# Side-chain swaps in a nanobody against Frizzled-4

The target, the FZ domain of human Frizzled-4: EEERRCDPIRISMCQNLGYNVTKMPNLVGHELQTDAELQLTTFTPLIQYGCSSQLQFFLCSVYVPMCTEKINIPIGPCGGMCLSVKRRCEPVLKEFGFAWPESLNCSKFPPQNDHNHMCMEG

The starting nanobody: EVQLVESGGGLVQPGRSLTLSCAASGFTVSKVLMGWYRQAPGKQRELVAAIGRSLTYYADSVKGRFTISRDNAKNSIYLQMNSLRPEDTALYYCAATDYNRRDWEQYWGQGTQVTVSS

Computed backbone of the complex, before any changes:
Amino acid sequence: EEERRCDPIRISMCQNLGYNVTKMPNLVGHELQTDAELQLTTFTPLIQYGCSSQLQFFLCSVYVPMCTEKINIPIGPCGGMCLSVKRRCEPVLKEFGFAWPESLNCSKFPPQNDHNHMCMEG
Amino acid sequence: EVQLVESGGGLVQPGRSLTLSCAASGFTVSKVLMGWYRQAPGKQRELVAAIGRSLTYYADSVKGRFTISRDNAKNSIYLQMNSLRPEDTALYYCAATDYNRRDWEQYWGQGTQVTVSS
Repeated sequence: EEERRCDPIRISMCQNLGYNVTKMPNLVGHELQTDAELQLTTFTPLIQYGCSSQLQFFLCSVYVPMCTEKINIPIGPCGGMCLSVKRRCEPVLKEFGFAWPESLNCSKFPPQNDHNHMCMEG
Repeated sequence: EVQLVESGGGLVQPGRSLTLSCAASGFTVSKVLMGWYRQAPGKQRELVAAIGRSLTYYADSVKGRFTISRDNAKNSIYLQMNSLRPEDTALYYCAATDYNRRDWEQYWGQGTQVTVSS
């Protein structure tokens, strides 16, 4: 019996973003999409505020990273996209009273021209 | 134990006003992002207004009509809803988002119904 490699994305805010399959664990360690979705909903105020047009894609690329048959590891965001989102959204988060989350530290994500580590730019 | 209890919903005519209240226990409202969300039948839940340390947010559909406020002494937030319209009909929820934890957390009340109808 063949083991499934990729799973359909079940999180509604992460549908229609240019890829439709993912594989757990995600880039923050969630084993289930339901746990990823709970964490994603905490970002709703930031998303609705609209600080960056890339925020939703960036978050989905972390919490439901792209899965493909050609690569054995899930594909997340590039560090450049993280920095672009952080530059625009961190000031808003600070005005709400909070710091940029350590789980989304941009140094975790590969640069866009890394031949050994595929990543998404948006 | 974290609790959020909404009150003040009801049936009102278009053009009238209501004030929703949310009493919080188990955390301090000034230390988290407090918000009002609403969900109309068959629709997704949407953020209506939020109040943080130095920033308030309003959805475009309610700007100029709704006002969020915070009373730290009563550990409560309020939503003053003026010039109500039928499209404001929804179940209104108070929610707290705690960005101070390593894993961000969100807490919800049970909701209070607002119905705007002739």

Numbering runs sequentially along each chain, not by an antibody scheme. The site centres on two helical stretches of the target, Gln39 to Tyr49 and Val92 to Phe96, and on the following loop, which carries Phe98 and Glu102. The binder's CDR2 pairs with the backbone of target Glu95 and Phe96, while CDR3 covers target Thr42, Phe43, Leu93 and Phe98.

All structures and outcomes here are computed predictions, not laboratory measurements. Each design is built on and compared with the best so far, called the template.

## S54K/Y99V

What follows from lysine at CDR2 position 54 and valine at CDR3 position 99?

Result: A predicted loss. Tyr99 hydrogen-bonds to the backbone of target Thr42 and lies against target Leu93 and Phe98, whereas the short valine reaches only Phe98. Lys54 keeps the backbone pairing with target Glu95 but lacks serine's side-chain hydrogen bond. Either swap could be responsible.

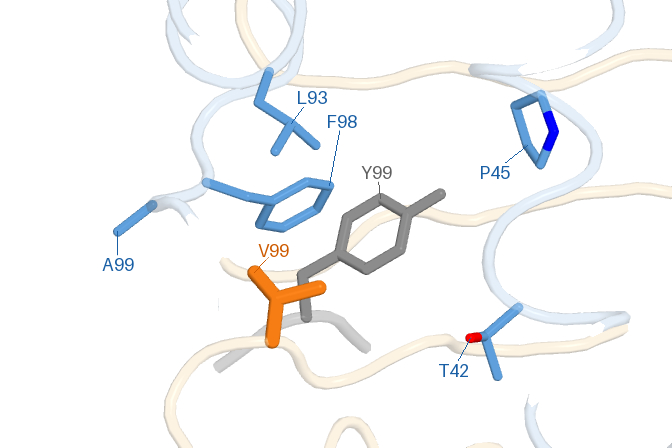
Y99V near target Thr42, Leu93 and Phe98, with the old side chain gray, the new one orange and target residues blue. The close-ups each come from a single predicted structure, whose polar contacts are dashed; the text goes by what most predictions agree on, which may be fewer bonds.

## Y99F

What if position 99 keeps its ring and drops the hydroxyl?

Result: This design outperforms the template in silico and replaces it. Phe99 gives up the hydrogen bond but nestles against target Thr42 and Phe43 as well as Leu93 and Phe98. This largely nonpolar patch appears to suit a plain aromatic ring.

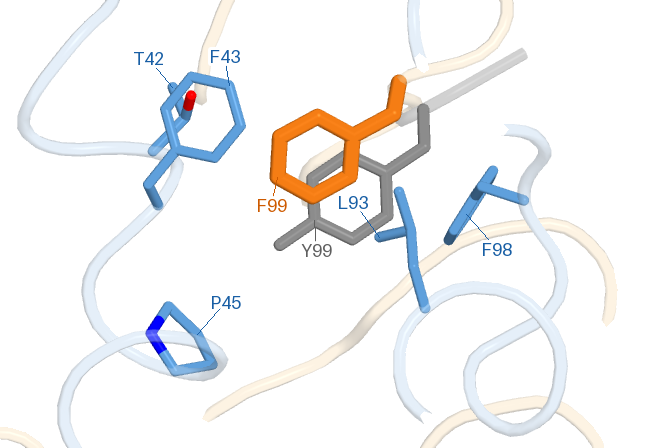
Y99F among target Thr42, Phe43, Leu93 and Phe98.

## S54R/R101V

How does the binder fare with arginine added at 54 and removed at CDR3 position 101?

Result: The prediction is about level, so the template stays. Arg54 forms a salt bridge with target Glu95, and neither residue at 101 makes a lasting contact. Phe99 slips from target Thr42 and Leu93, perhaps offsetting the bridge.

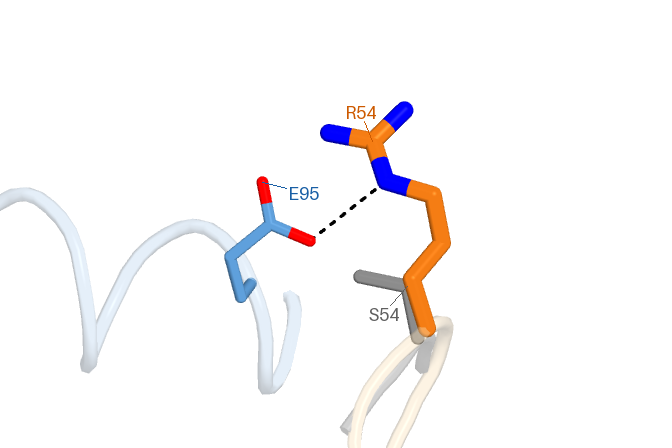
S54R beside target Glu95.

## R102F/W104N

What happens when CDR3 gains a ring at 102 and loses its tryptophan at 104?

Result: Little changes in silico. Phe102 meets target Glu102. Asn104 no longer reaches target Pro101 but preserves contact with target Gln39, Thr42 and Phe43, including the Thr42 hydrogen bond, suggesting that tryptophan's bulk is dispensable.

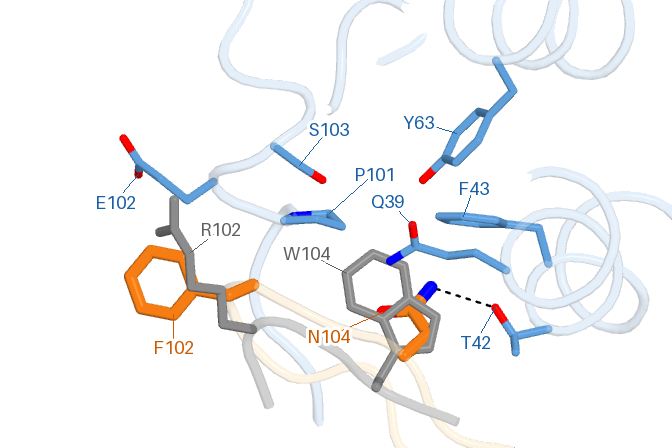
W104N and R102F with target Gln39, Thr42, Phe43 and Glu102.

## N100E

How does an acid fare at CDR3 position 100?

Result: It underperforms in silico. Glutamate rests on target Phe98 just as asparagine does, so the contacts offer no clear explanation. Its charge may be unwelcome at a site containing target Glu95 and Glu102.

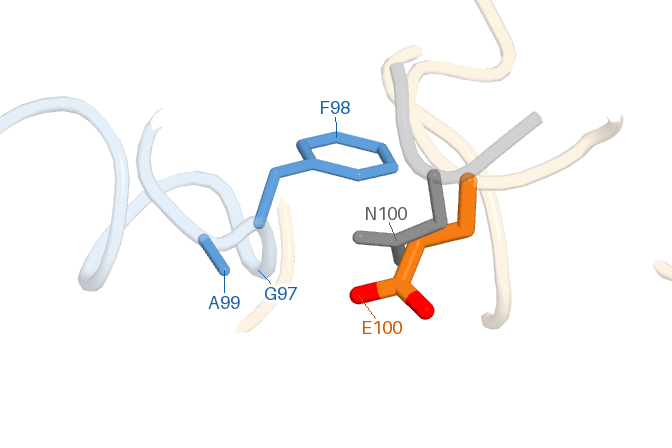
N100E near target Gly97, Phe98 and Ala99.

## V32Y/D98A/W104V

What comes of a larger residue in CDR1 and two smaller ones in CDR3?

Result: The design roughly ties with the template. Tyr32, like valine, only grazes target Phe98, while Ala98 settles against it. Val104 retains target Gln39 and Thr42 but loses Phe43, Pro101 and the hydrogen bond. These changes may cancel.

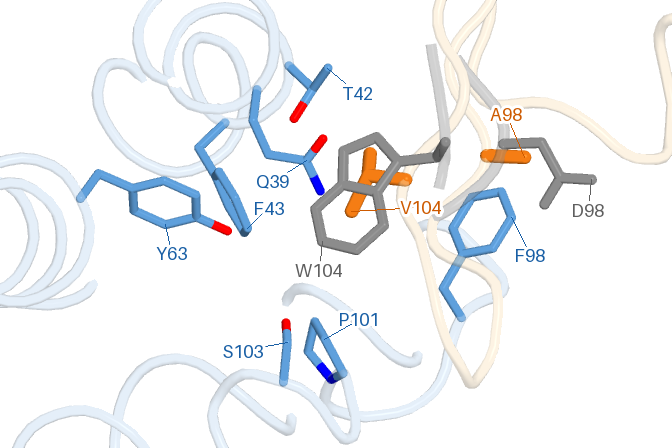
W104V and D98A with target Gln39, Thr42 and Phe98.

## F99W/W104I

What if tryptophan moves to 99, leaving isoleucine at 104?

Result: No appreciable predicted change. Trp99 adds a hydrogen bond to target Thr42 and reaches target Pro45. Ile104 has no polar side chain to bond with that threonine and falls short of target Pro101, so the trade appears even.

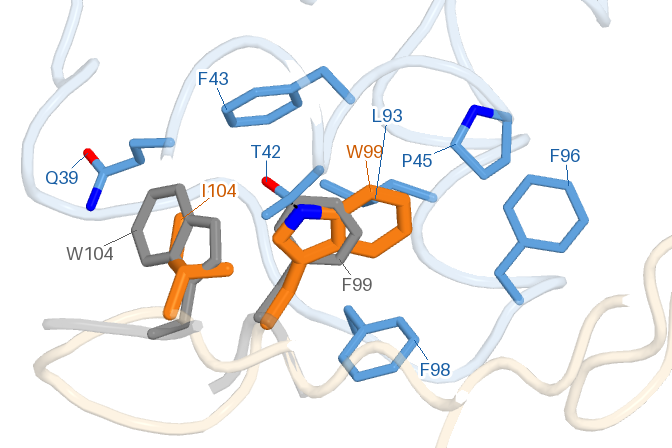
F99W and W104I with target Thr42, Phe43, Pro45 and Leu93.

## D98Y/R101V/R102F

How does CDR3 respond when three charged residues become aromatic or aliphatic?

Result: A large predicted loss. The original residues hardly contact the target, yet the new binder cannot be placed reliably. R101V and R102F each appear in earlier level designs, so suspicion falls on Tyr98 or the combination, perhaps through altered loop shape.

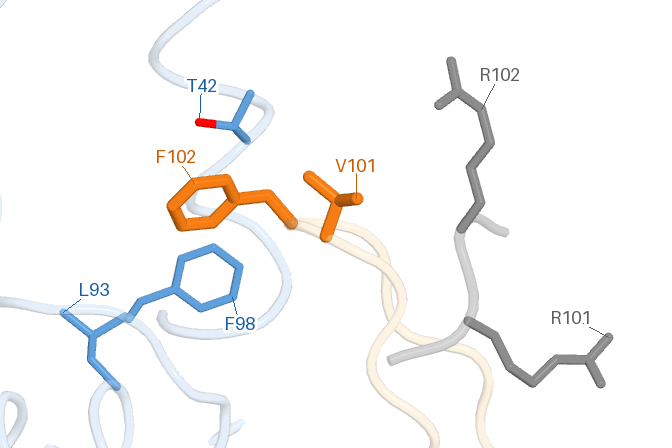
R102F and R101V with target Thr42, Leu93 and Phe98, the old binder overlaid on the new pose.

## R53K/D98L/W104F

What do lysine at CDR2 position 53, leucine at 98 and phenylalanine at 104 do together?

Result: They leave the prediction about even. Lys53 maintains the backbone pairing with target Phe96, and Leu98 finds no stable partner. Phe104 extends to target Leu93 and Phe98 while Phe99 releases target Thr42 and Leu93, so packing seems merely redistributed.

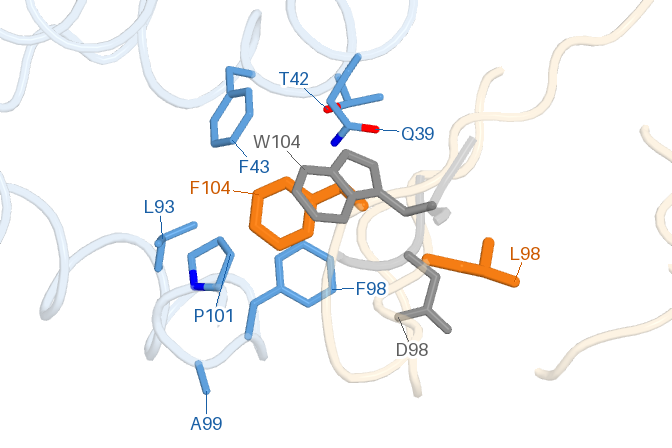
W104F and D98L with target Phe43, Leu93 and Phe98.

## R53K/N100S/W104L

What if Lys53 comes with serine at 100 and leucine at 104?

Result: Neither a predicted gain nor a loss. Lys53 holds the backbone pairing, and Ser100 still touches target Phe98. Leu104 covers target Gln39, Thr42 and Phe43 without the hydrogen bond, further suggesting that 104 is tolerant.

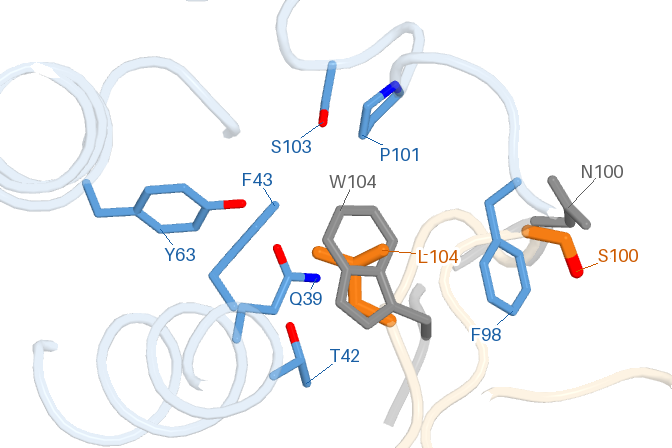
W104L and N100S with target Gln39, Thr42 and Phe98.

## L55Q/Y57V

How does CDR2 fare with glutamine at 55 and valine at 57?

Result: The design underperforms in silico. Gln55 loses leucine's contact with target Tyr49, although Val57 still touches target Gln48 and Tyr49 and adds Pro45. Binder Arg53 also loses its pairing with target Phe96. The original side chains may help seat CDR2.

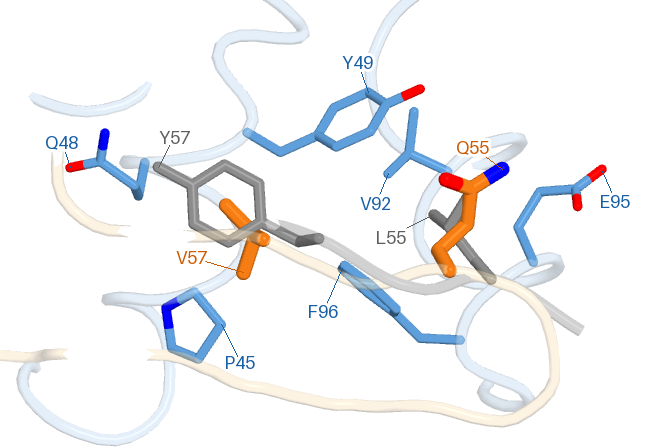
L55Q and Y57V with target Gln48, Tyr49, Glu95 and Phe96.

## S54H/D98V/N100M

What follows from histidine at 54 and nonpolar residues at 98 and 100?

Result: It underperforms by a wide margin in silico. In the template, Ser54 bonds to target Glu95 and Asn100 touches target Phe98. The new pose is too uncertain to interpret, and no single swap can be blamed.

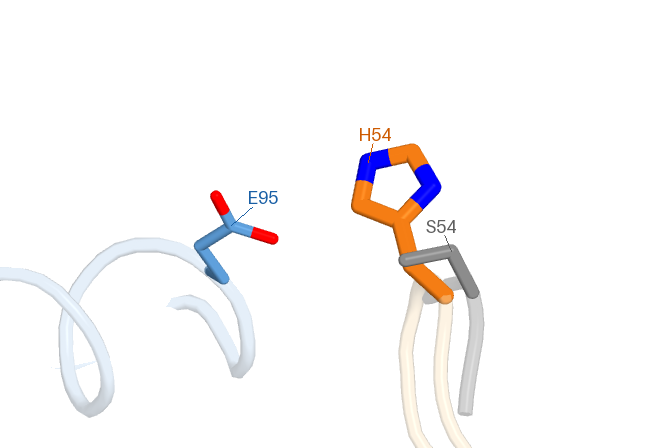
S54H beside target Glu95, the old binder overlaid on the new pose.

## L33F/T97H/E105Q

What happens with rings at CDR1 position 33 and CDR3 position 97, plus an amide at 105?

Result: The predicted loss is large, with no dependable placement of the binder. In the template, Leu33 fits against target Pro45, Phe96 and Phe98, and Thr97 against target Thr42, which Glu105 only brushes. Larger rings plausibly crowd these positions.

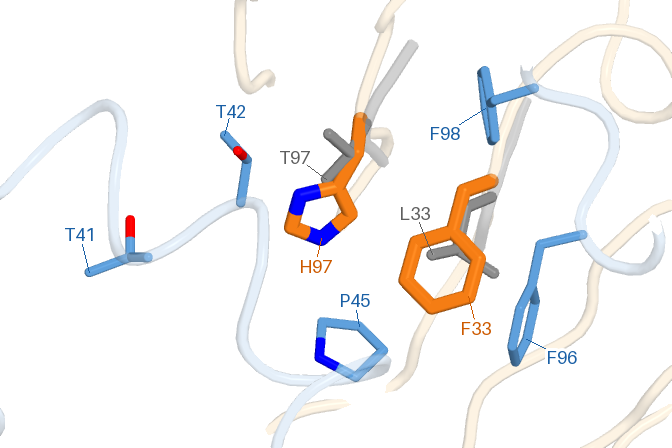
L33F and T97H with target Thr42, Pro45, Phe96 and Phe98.

## S54R/R101V/W104N

What do these three previously tried swaps do in combination?

Result: A predicted gain, and this design becomes the template. Arg54 makes its salt bridge to target Glu95, and Val101 skims target Glu102 and Ser103. Asn104 hydrogen-bonds to target Thr42 and, through its backbone, to target Gln39. Since S54R/R101V alone is level, the compact, polar Asn104 appears to help in this setting, though it brings no gain alongside R102F.

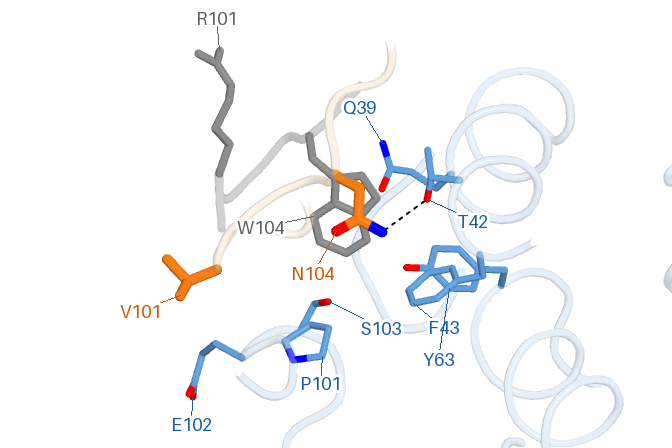
W104N and R101V with target Gln39, Thr42, Glu102 and Ser103.

## F99W

How does tryptophan at 99 fare as a lone swap?

Result: It about matches the template in silico. The larger ring adds target Pro45, Leu46 and Phe96 and bonds to the target Thr42 backbone. However, Arg54 loses its salt bridge and Thr97 leaves target Thr42, which may be the price of fitting it.

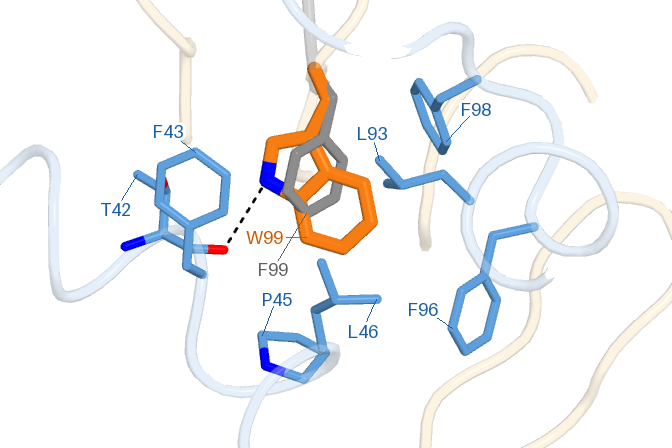
F99W among target Thr42, Pro45, Leu46 and Phe96.

## R54N/D103L/N104S

What if positions 54 and 103 lose their charges and 104 shrinks?

Result: A predicted loss follows. Leu103, like aspartate, touches target Gln39, and Ser104 keeps hydrogen bonds to target Gln39 and Thr42. Asn54 cannot form the salt bridge with target Glu95, a plausible cause that this design does not isolate.

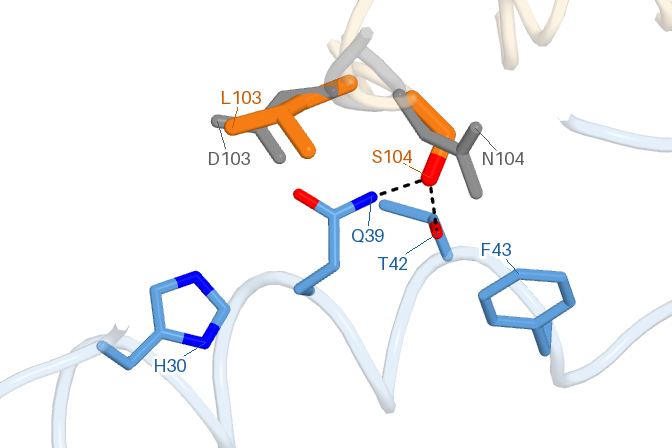
N104S and D103L with target His30, Gln39 and Thr42.

## R53K/R102F

What comes of swapping two arginines for lysine and phenylalanine?

Result: The prediction hardly moves. Lys53 reproduces arginine's backbone pairing with target Phe96 and its contact with target Gly97. Phe102 stays peripheral, just brushing target Glu102 and Ser103.

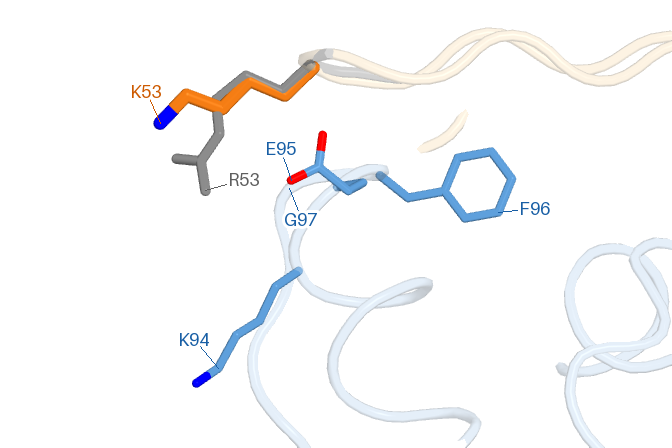
R53K beside target Glu95, Phe96 and Gly97.

## R53K/V101L

What if Lys53 is paired with leucine at 101?

Result: The design outperforms the template in silico, and both swaps are kept. Contacts at 53 are unchanged, while the longer Leu101 rests against target Glu102 and binder Asp103 gains a hydrogen bond to target His30. This hints at a CDR3 effect, although V101L is never tried alone.

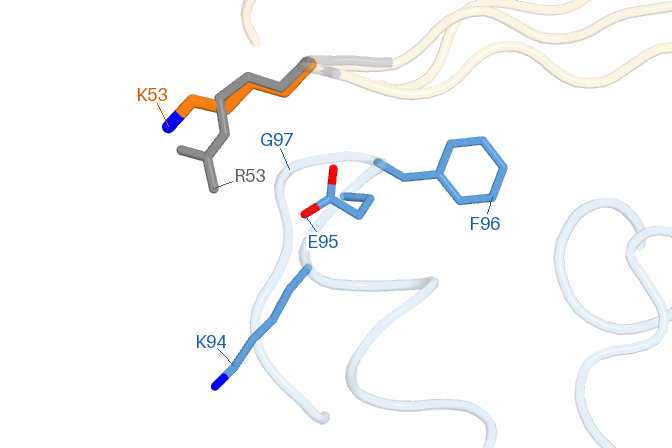
R53K with target Lys94, Glu95, Phe96 and Gly97.

## R53K/S54R/Y99F/R101L/W104N

The best design overall carries these five swaps and far outperforms the starting nanobody in silico, with a confidently predicted interface.

Its sequence: EVQLVESGGGLVQPGRSLTLSCAASGFTVSKVLMGWYRQAPGKQRELVAAIGKRLTYYADSVKGRFTISRDNAKNSIYLQMNSLRPEDTALYYCAATDFNLRDNEQYWGQGTQVTVSS

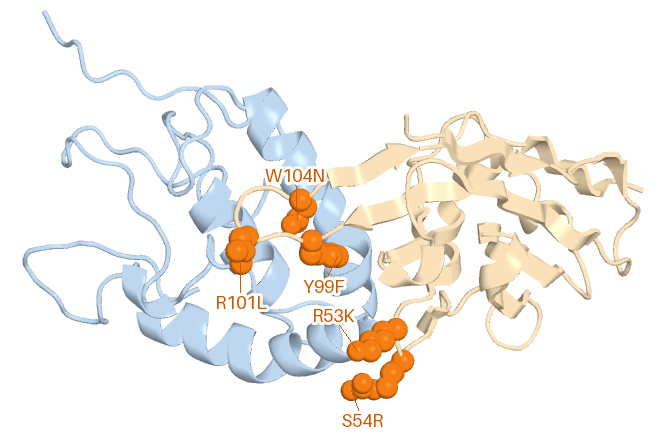
The final complex, with the target pale blue, the binder pale orange and side chains that differ from the start as orange spheres.

The predictions favor a nonpolar centre: binder Leu33 against target Pro45, Phe96 and Phe98, and an aromatic ring at 99 over target Phe43, Leu93 and Phe98. Phenylalanine does better there than tyrosine, and tryptophan adds nothing further. Alongside, binder Leu47, Leu55 and Tyr57 cover target Pro45, Gln48 and Tyr49.

Around that centre, they favor CDR2 backbone pairing with target Glu95 and Phe96, with lysine or arginine at 53. As a combination, they also favor arginine at 54 facing target Glu95, leucine at 101 against target Glu102, and a compact hydrogen-bonding residue at 104 beside target Gln39 and Thr42.

They disfavor glutamate at binder position 100. Less certainly, because the swaps come in groups, they argue against rings at 33 and 97, a small residue at 99, replacing Leu55 and Tyr57 together, and combining several hydrophobic swaps across binder positions 98 to 102.